# Designing a nanobody against an integron gene cassette protein

Target, an integron gene cassette protein from Erythrobacter: MADYLGKQLKSDEMIDLLETHALEVVYHFDHFHEGAPDEYRITDASAGFEMLLDESQKVRTVFCYVSAEGGISAIDPAIVGVPFLHSIAEVEATGRTMECEFSSKEGIEFLGRELSWAKLTFGARAWHYEFENAALRKVTLMEGWSAP

Starting nanobody, numbered sequentially rather than by an antibody scheme: EVQLVESGGGLVEAGGSLRLSCVASGLTLSTWDLAWFRQVPGQEREFVSHIERKRGYTYYADSVKGRFTISRDNAKNAMYLQMNELKPDDTAVYYCAALDVYYPGGDWPIYDVFWGQGTQVTVSS

The predicted pose of the binder on its target:
Amino acid sequence: MADYLGKQLKSDEMIDLLETHALEVVYHFDHFHEGAPDEYRITDASAGFEMLLDESQKVRTVFCYVSAEGGISAIDPAIVGVPFLHSIAEVEATGRTMECEFSSKEGIEFLGRELSWAKLTFGARAWHYEFENAALRKVTLMEGWSAP
Amino acid sequence: EVQLVESGGGLVEAGGSLRLSCVASGLTLSTWDLAWFRQVPGQEREFVSHIERKRGYTYYADSVKGRFTISRDNAKNAMYLQMNELKPDDTAVYYCAALDVYYPGGDWPIYDVFWGQGTQVTVSS
């Protein structure tokens, strides 16, 4: 999955993915919003991932679901292309080994859930690990935007 | 210290209107996604409306679409919820929230959140 970051929708890799998995590209246009850049979404609910593409049809975000939720299955860790790290301490240690930037936050209360995250940043790319009740929930692979 | 302070709640008859305000201190709202949530005692906090920080897109729960309007005023470091055609089912404590999220698609990585203290809205029949 990580190897798809920055790929064009018309690239050989993306065409092969869409055809092999019988995936559809959904043009996301919300009729309640004006002036928004075009964005495109690819969802493989059975494989446990989603992709977001920017207005230039480049892959900028890959969501990898570690636990099944919202009708999307859990992803096989073997296809993600980055290590599944199960604590903030593991992400920090990995960041030291890889000599990349590390950041984290704990104690986020959101809708009755306790969330935390850890992020590794390598130039324009980032690996974001989200935890709920100390369990890895989702891994998000990002390019071109590491934080707001 | 970060504080979000809601105001503008109160008692109103069905069909009436209220405008909620949320003013921030210790936080620059222009760099945050902003949202309104509501809660009836004994129930989970329910999403009402959201406005994106950069693209300015607005989102509404189906139950409030066409009746409620979220807006922000970056110069006043404030956001607002205009509530029209109020119904008894709109009775709740309304909370403003500042969200540091990576948008897109509704399954955002949440980097941080700040909550207001809440303001009571009561809609009588």

Every structure and binding outcome here comes from computation rather than experiment.

## Trial 1

Does W108Y, in the binder's CDR3, reduce binding to the target?

Prediction: Yes, it reduces modelled binding, so the starting design remains the parent sequence. Binder Trp108 only grazes target Glu130 and Lys138, yet the tyrosine variant cannot be placed reliably. Such faint contacts do not explain the loss.

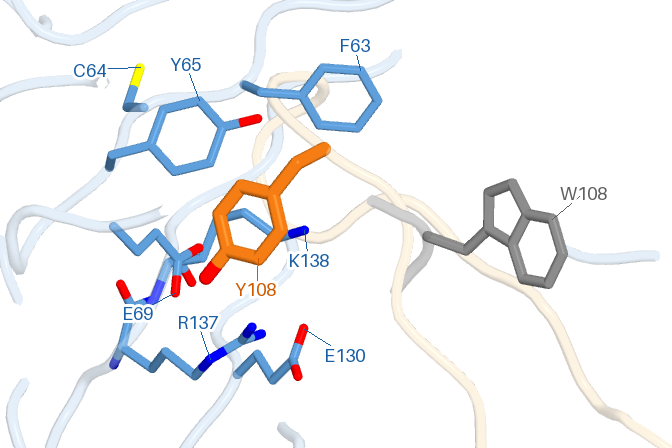
W108Y overlaid on the earlier pose near target Glu130 and Lys138, with the old side chain gray, the new one orange and target residues blue. In every panel, a dashed line is a polar contact in that particular model; only those that persist from model to model count as bonds in the text.

## Trial 2

Is D107I, in CDR3, a help, a hindrance, or neither for binding?

Prediction: A large help in the model, and it is carried forward. Binder Asp107 hydrogen-bonds to target Tyr65 and, through its backbone, Lys138, but lies near the target's negatively charged Glu50 and Glu69. Isoleucine instead rests against target Phe110. Binder Tyr57 gains contacts with target Gly35 and Pro37, while binder Tyr102 loses its hydrogen bond to target Thr61. Trading charge repulsion for hydrophobic contact probably outweighs the lost bonds.

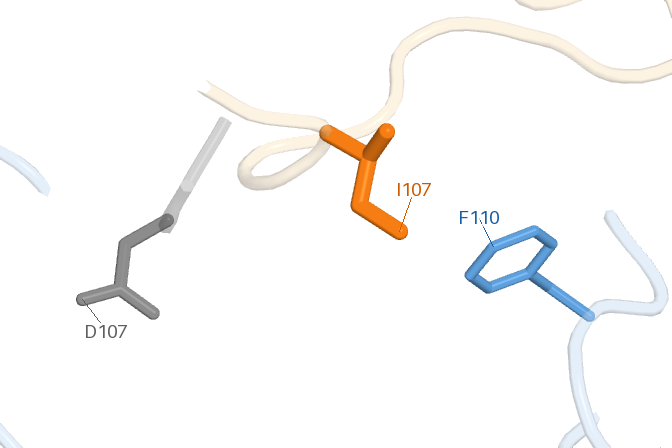
D107I beside target Phe110, with the old binder overlaid on the new pose.

## Trial 3

Does the CDR3 pair I107V/I110V leave binding intact?

Prediction: No, it impairs computed binding and is dropped. Both side chains lose a carbon but still meet target Phe110. Binder Tyr102 regains its bond to target Thr61, but binder Tyr57 loses its bond to target Gly35, and binder Pro104 and Trp108 separate from target Trp145 and Leu115, respectively. The loop may settle differently, though neither mutation can be blamed alone.

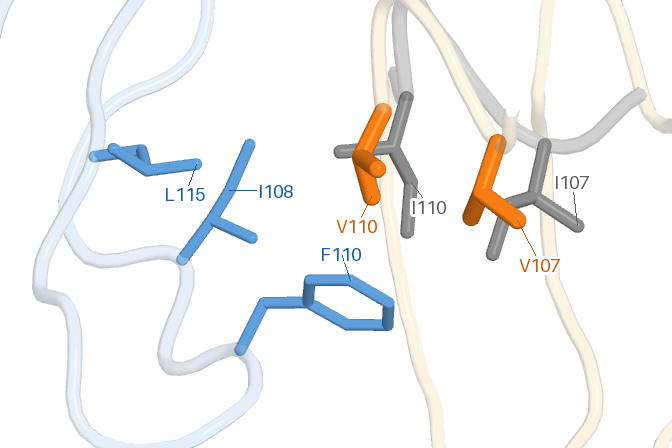
I107V/I110V near target Ile108, Phe110 and Leu115.

## Trial 4

Following Y103A/D112Y in CDR3, how does the binder compare with the parent sequence?

Prediction: It is expected to bind far worse, and neither mutation is kept. In the parent sequence, Tyr103 lies against target Leu52 and Trp145, and Asp112 forms a salt bridge with target Lys105. The variant has no dependable binding geometry. Removing the ring, the charge pair or both could be responsible.

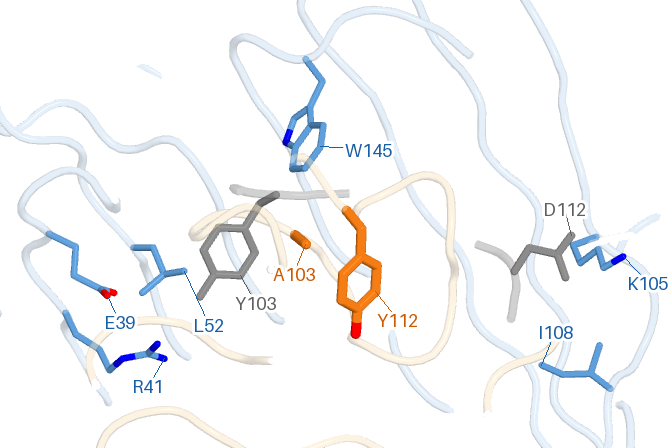
Y103A/D112Y with target Leu52, Lys105 and Trp145.

## Trial 5

Is this binder improved by Y111F in CDR3?

Prediction: It appears not; modelled binding worsens, so tyrosine stays. Phenylalanine preserves the backbone hydrogen bond to target Trp117 and the packing against Trp117 and His128. It loses both the hydrogen bond and the packing with target Lys119, suggesting that the hydroxyl matters. The binder's CDR2 also sheds contacts with target Gly35 and Pro37 while gaining one with His31.

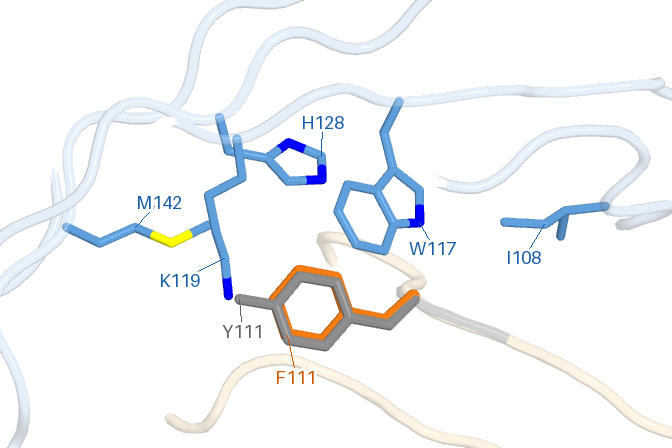
Y111F beside target Trp117, Lys119 and His128.

## Trial 6

Does the CDR3 variant P109I/I110V lose or gain affinity relative to the parent sequence?

Prediction: It gains predicted affinity and becomes the parent sequence. Like proline, binder Ile109 covers the target's strand residues Phe63, His128, Thr140 and Met142, and binder Val110 stays on target Phe110. Binder Pro104 now reaches target Leu52 and Phe63, and binder Tyr102 bonds to target Thr61 instead of the Arg60 backbone, although binder Arg55 and Tyr103 lose packing. CDR3 may fit the strands better, but the credit belongs to the pair.

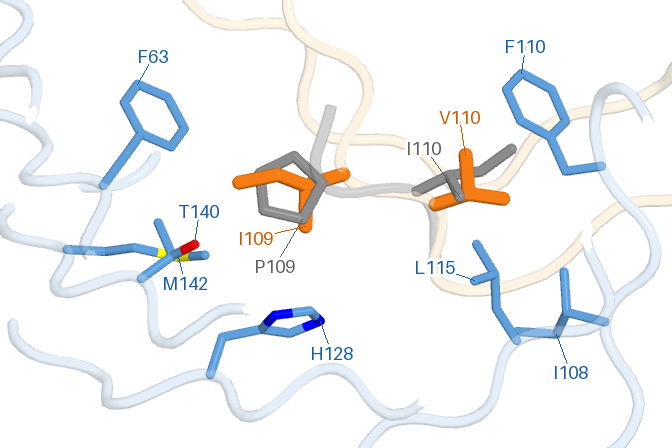
P109I/I110V among target Phe63, Phe110, His128, Thr140 and Met142.

## Trial 7

Does T58R, in CDR2, reduce binding to the target?

Prediction: No, computed binding holds about level, and the parent sequence is unchanged. Binder Thr58 only brushes target Phe32 and His33, whereas arginine forms a salt bridge with target Glu34. Binder Tyr59 loses contact with target His33, which may offset the new charge pair.

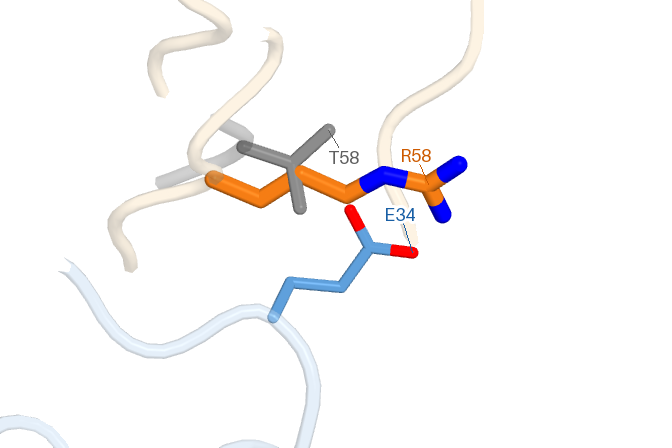
T58R beside target Glu34.

## Trial 8

What is the verdict on P104L in CDR3: a help, a hindrance, or neither?

Prediction: A hindrance in the model, so proline stays. Binder Pro104 sits against target Leu52 and Phe63; leucine keeps Leu52 but exchanges Phe63 for Thr61. Losing the aromatic contact, or proline's restraint on the loop backbone, could account for the decline.

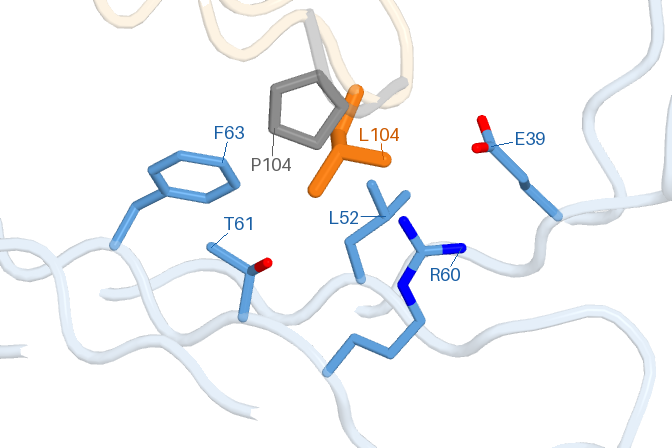
P104L near target Leu52, Thr61 and Phe63.

## Trial 9

Does T58K, in CDR2, leave binding intact?

Prediction: Yes, modelled binding is essentially untouched, and the mutation is not adopted. Lysine trades threonine's marginal contacts for an equally faint one with target Glu34, and binder Tyr59 again leaves target His33. As with arginine, positive charge here seems to offer no net benefit.

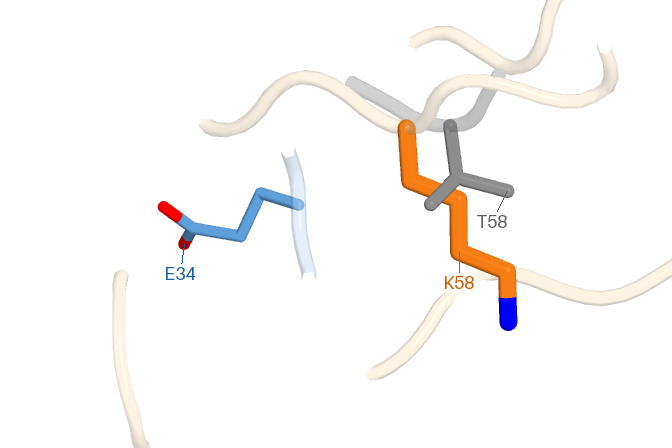
T58K beside target Glu34.

## Trial 10

Following V113Y in CDR3, how does binding compare with that of the parent sequence?

Prediction: It is expected to be worse, so valine remains. Binder Val113 scarcely reaches target Ile108 and Glu109. Tyrosine presses against both and Phe110, and hydrogen-bonds to the Glu109 backbone. However, binder Trp115 loses its own bond to that backbone, and binder Gly105 loses one to target Glu39. The larger ring seems to make its contacts at the expense of existing ones.

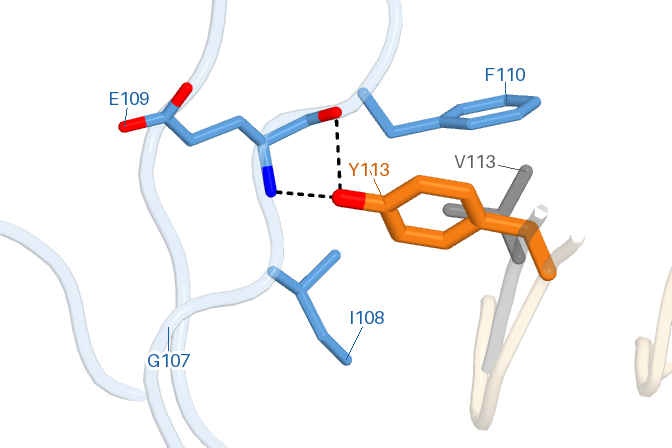
V113Y alongside target Ile108, Glu109 and Phe110.

## Trial 11

Is this binder improved by R55V/Y111I, spanning CDR2 and CDR3?

Prediction: It appears not; computed binding worsens greatly, and both mutations are discarded. Binder Val55 lacks arginine's slight contact with target Pro37. Binder Ile111 holds target Trp117 but loses Lys119 and His128, while binder Ile109 leaves target Met142. Given Y111F, removing the tyrosine is a plausible cause, but this trial cannot separate the two mutations.

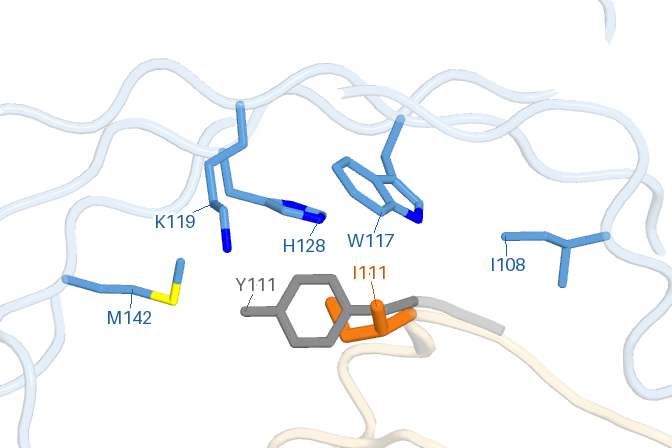
Y111I near target Trp117, Lys119, His128 and Met142.

## Trial 12

Does the CDR2 variant Y57F lose or gain affinity?

Prediction: Neither, in the model, and tyrosine is retained. Both rings lie along the target loop at Gly35, Ala36 and Pro37. Phenylalanine adds contact with target His33 as binder Tyr59 loses it. The hydroxyl here appears dispensable.

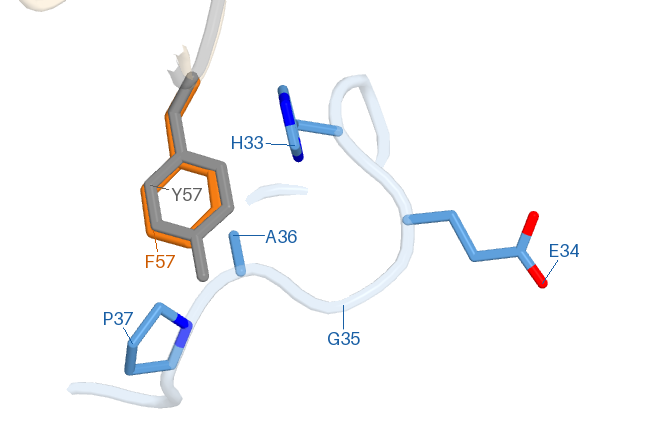
Y57F along target His33, Gly35, Ala36 and Pro37.

## Trial 13

Does R53F, in CDR2, reduce binding to the target?

Prediction: No, predicted binding holds, and the parent sequence stands. Binder Arg53 only skims target Pro148, and phenylalanine finds no lasting partner. This position probably lies too far toward the interface's edge to matter much.

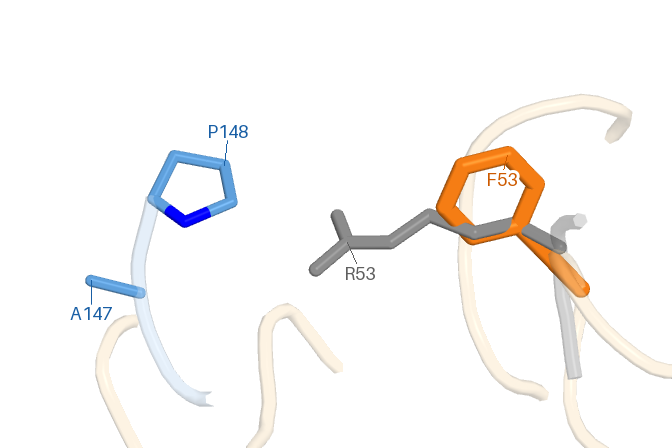
R53F near target Ala147 and Pro148.

## Trial 14

Is Y103R, in CDR3, a help, a hindrance, or neither?

Prediction: A help to modelled binding, and it joins the parent sequence. By now binder Tyr103 has no persistent target contact, and arginine only brushes target Phe32 and His33. Binder Pro104 gains contact with target Thr61. The benefit may be indirect, since these small changes do not clearly explain it.

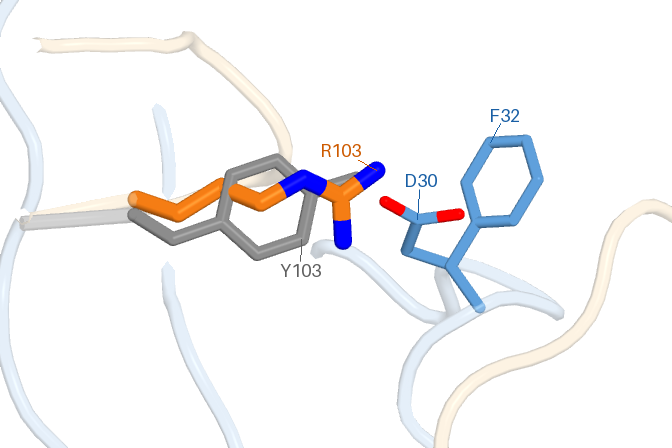
Y103R near target Asp30 and Phe32.

## Trial 15

Does V110D, in CDR3, leave binding intact?

Prediction: No, it severely impairs computed binding and is rejected. Binder Val110 rests on target Phe110, whereas the aspartate variant yields no trustworthy pose. Isoleucine and valine both make this contact, so the likely problem is the cost of stripping water from a charge beside a nonpolar ring.

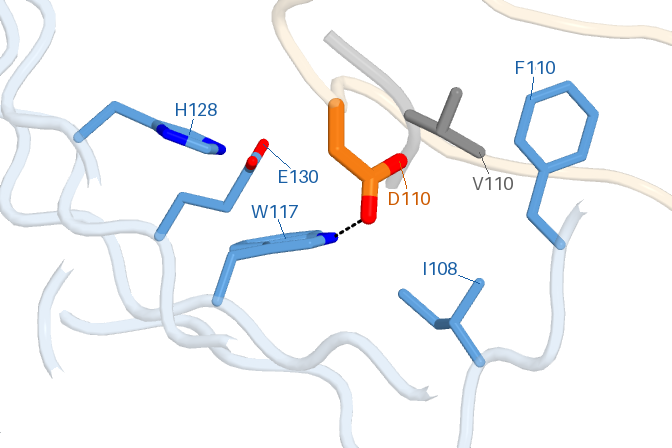
V110D among target Ile108, Phe110, Trp117 and Glu130.

## What this target wants from a binder

The best design carries Y103R/D107I/P109I/I110V and is predicted to bind far better than the start.

Its sequence: EVQLVESGGGLVEAGGSLRLSCVASGLTLSTWDLAWFRQVPGQEREFVSHIERKRGYTYYADSVKGRFTISRDNAKNAMYLQMNELKPDDTAVYYCAALDVYRPGGIWIVYDVFWGQGTQVTVSS

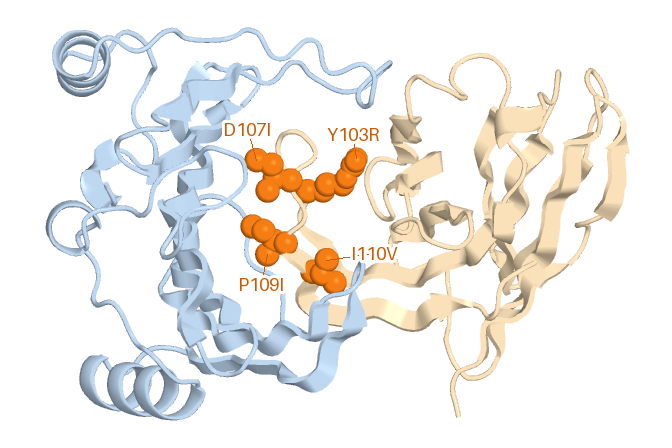
The final complex, with the target pale blue, the binder pale orange and side chains that differ from the start as orange spheres.

The predictions favor a largely hydrophobic CDR3 across the target's strands. Binder Pro104, Ile107 and Ile109 gather around target Phe63 in the final model, while binder Leu99, Trp108 and Val110 join framework Phe37 and Trp115 around target Phe110. Proline is preferred to leucine at binder position 104, and tryptophan to tyrosine at 108.

The favored design also keeps binder Tyr111 against target Trp117, Lys119 and His128, and acidic binder Asp112 paired with target Lys105. Hydrogen bonds link binder Tyr102 to target Thr61 and the binder Gly105 backbone to target Glu39 and Arg41. Arginine is favored at binder position 103, for uncertain reasons. In CDR2, either tested aromatic ring serves at 57, and the mutations tried at 53 and 58 make little difference.

The predictions disfavor aspartate at binder positions 107 and 110, replacing Tyr111, and a bulky ring at 113, where added contacts come with lost hydrogen bonds.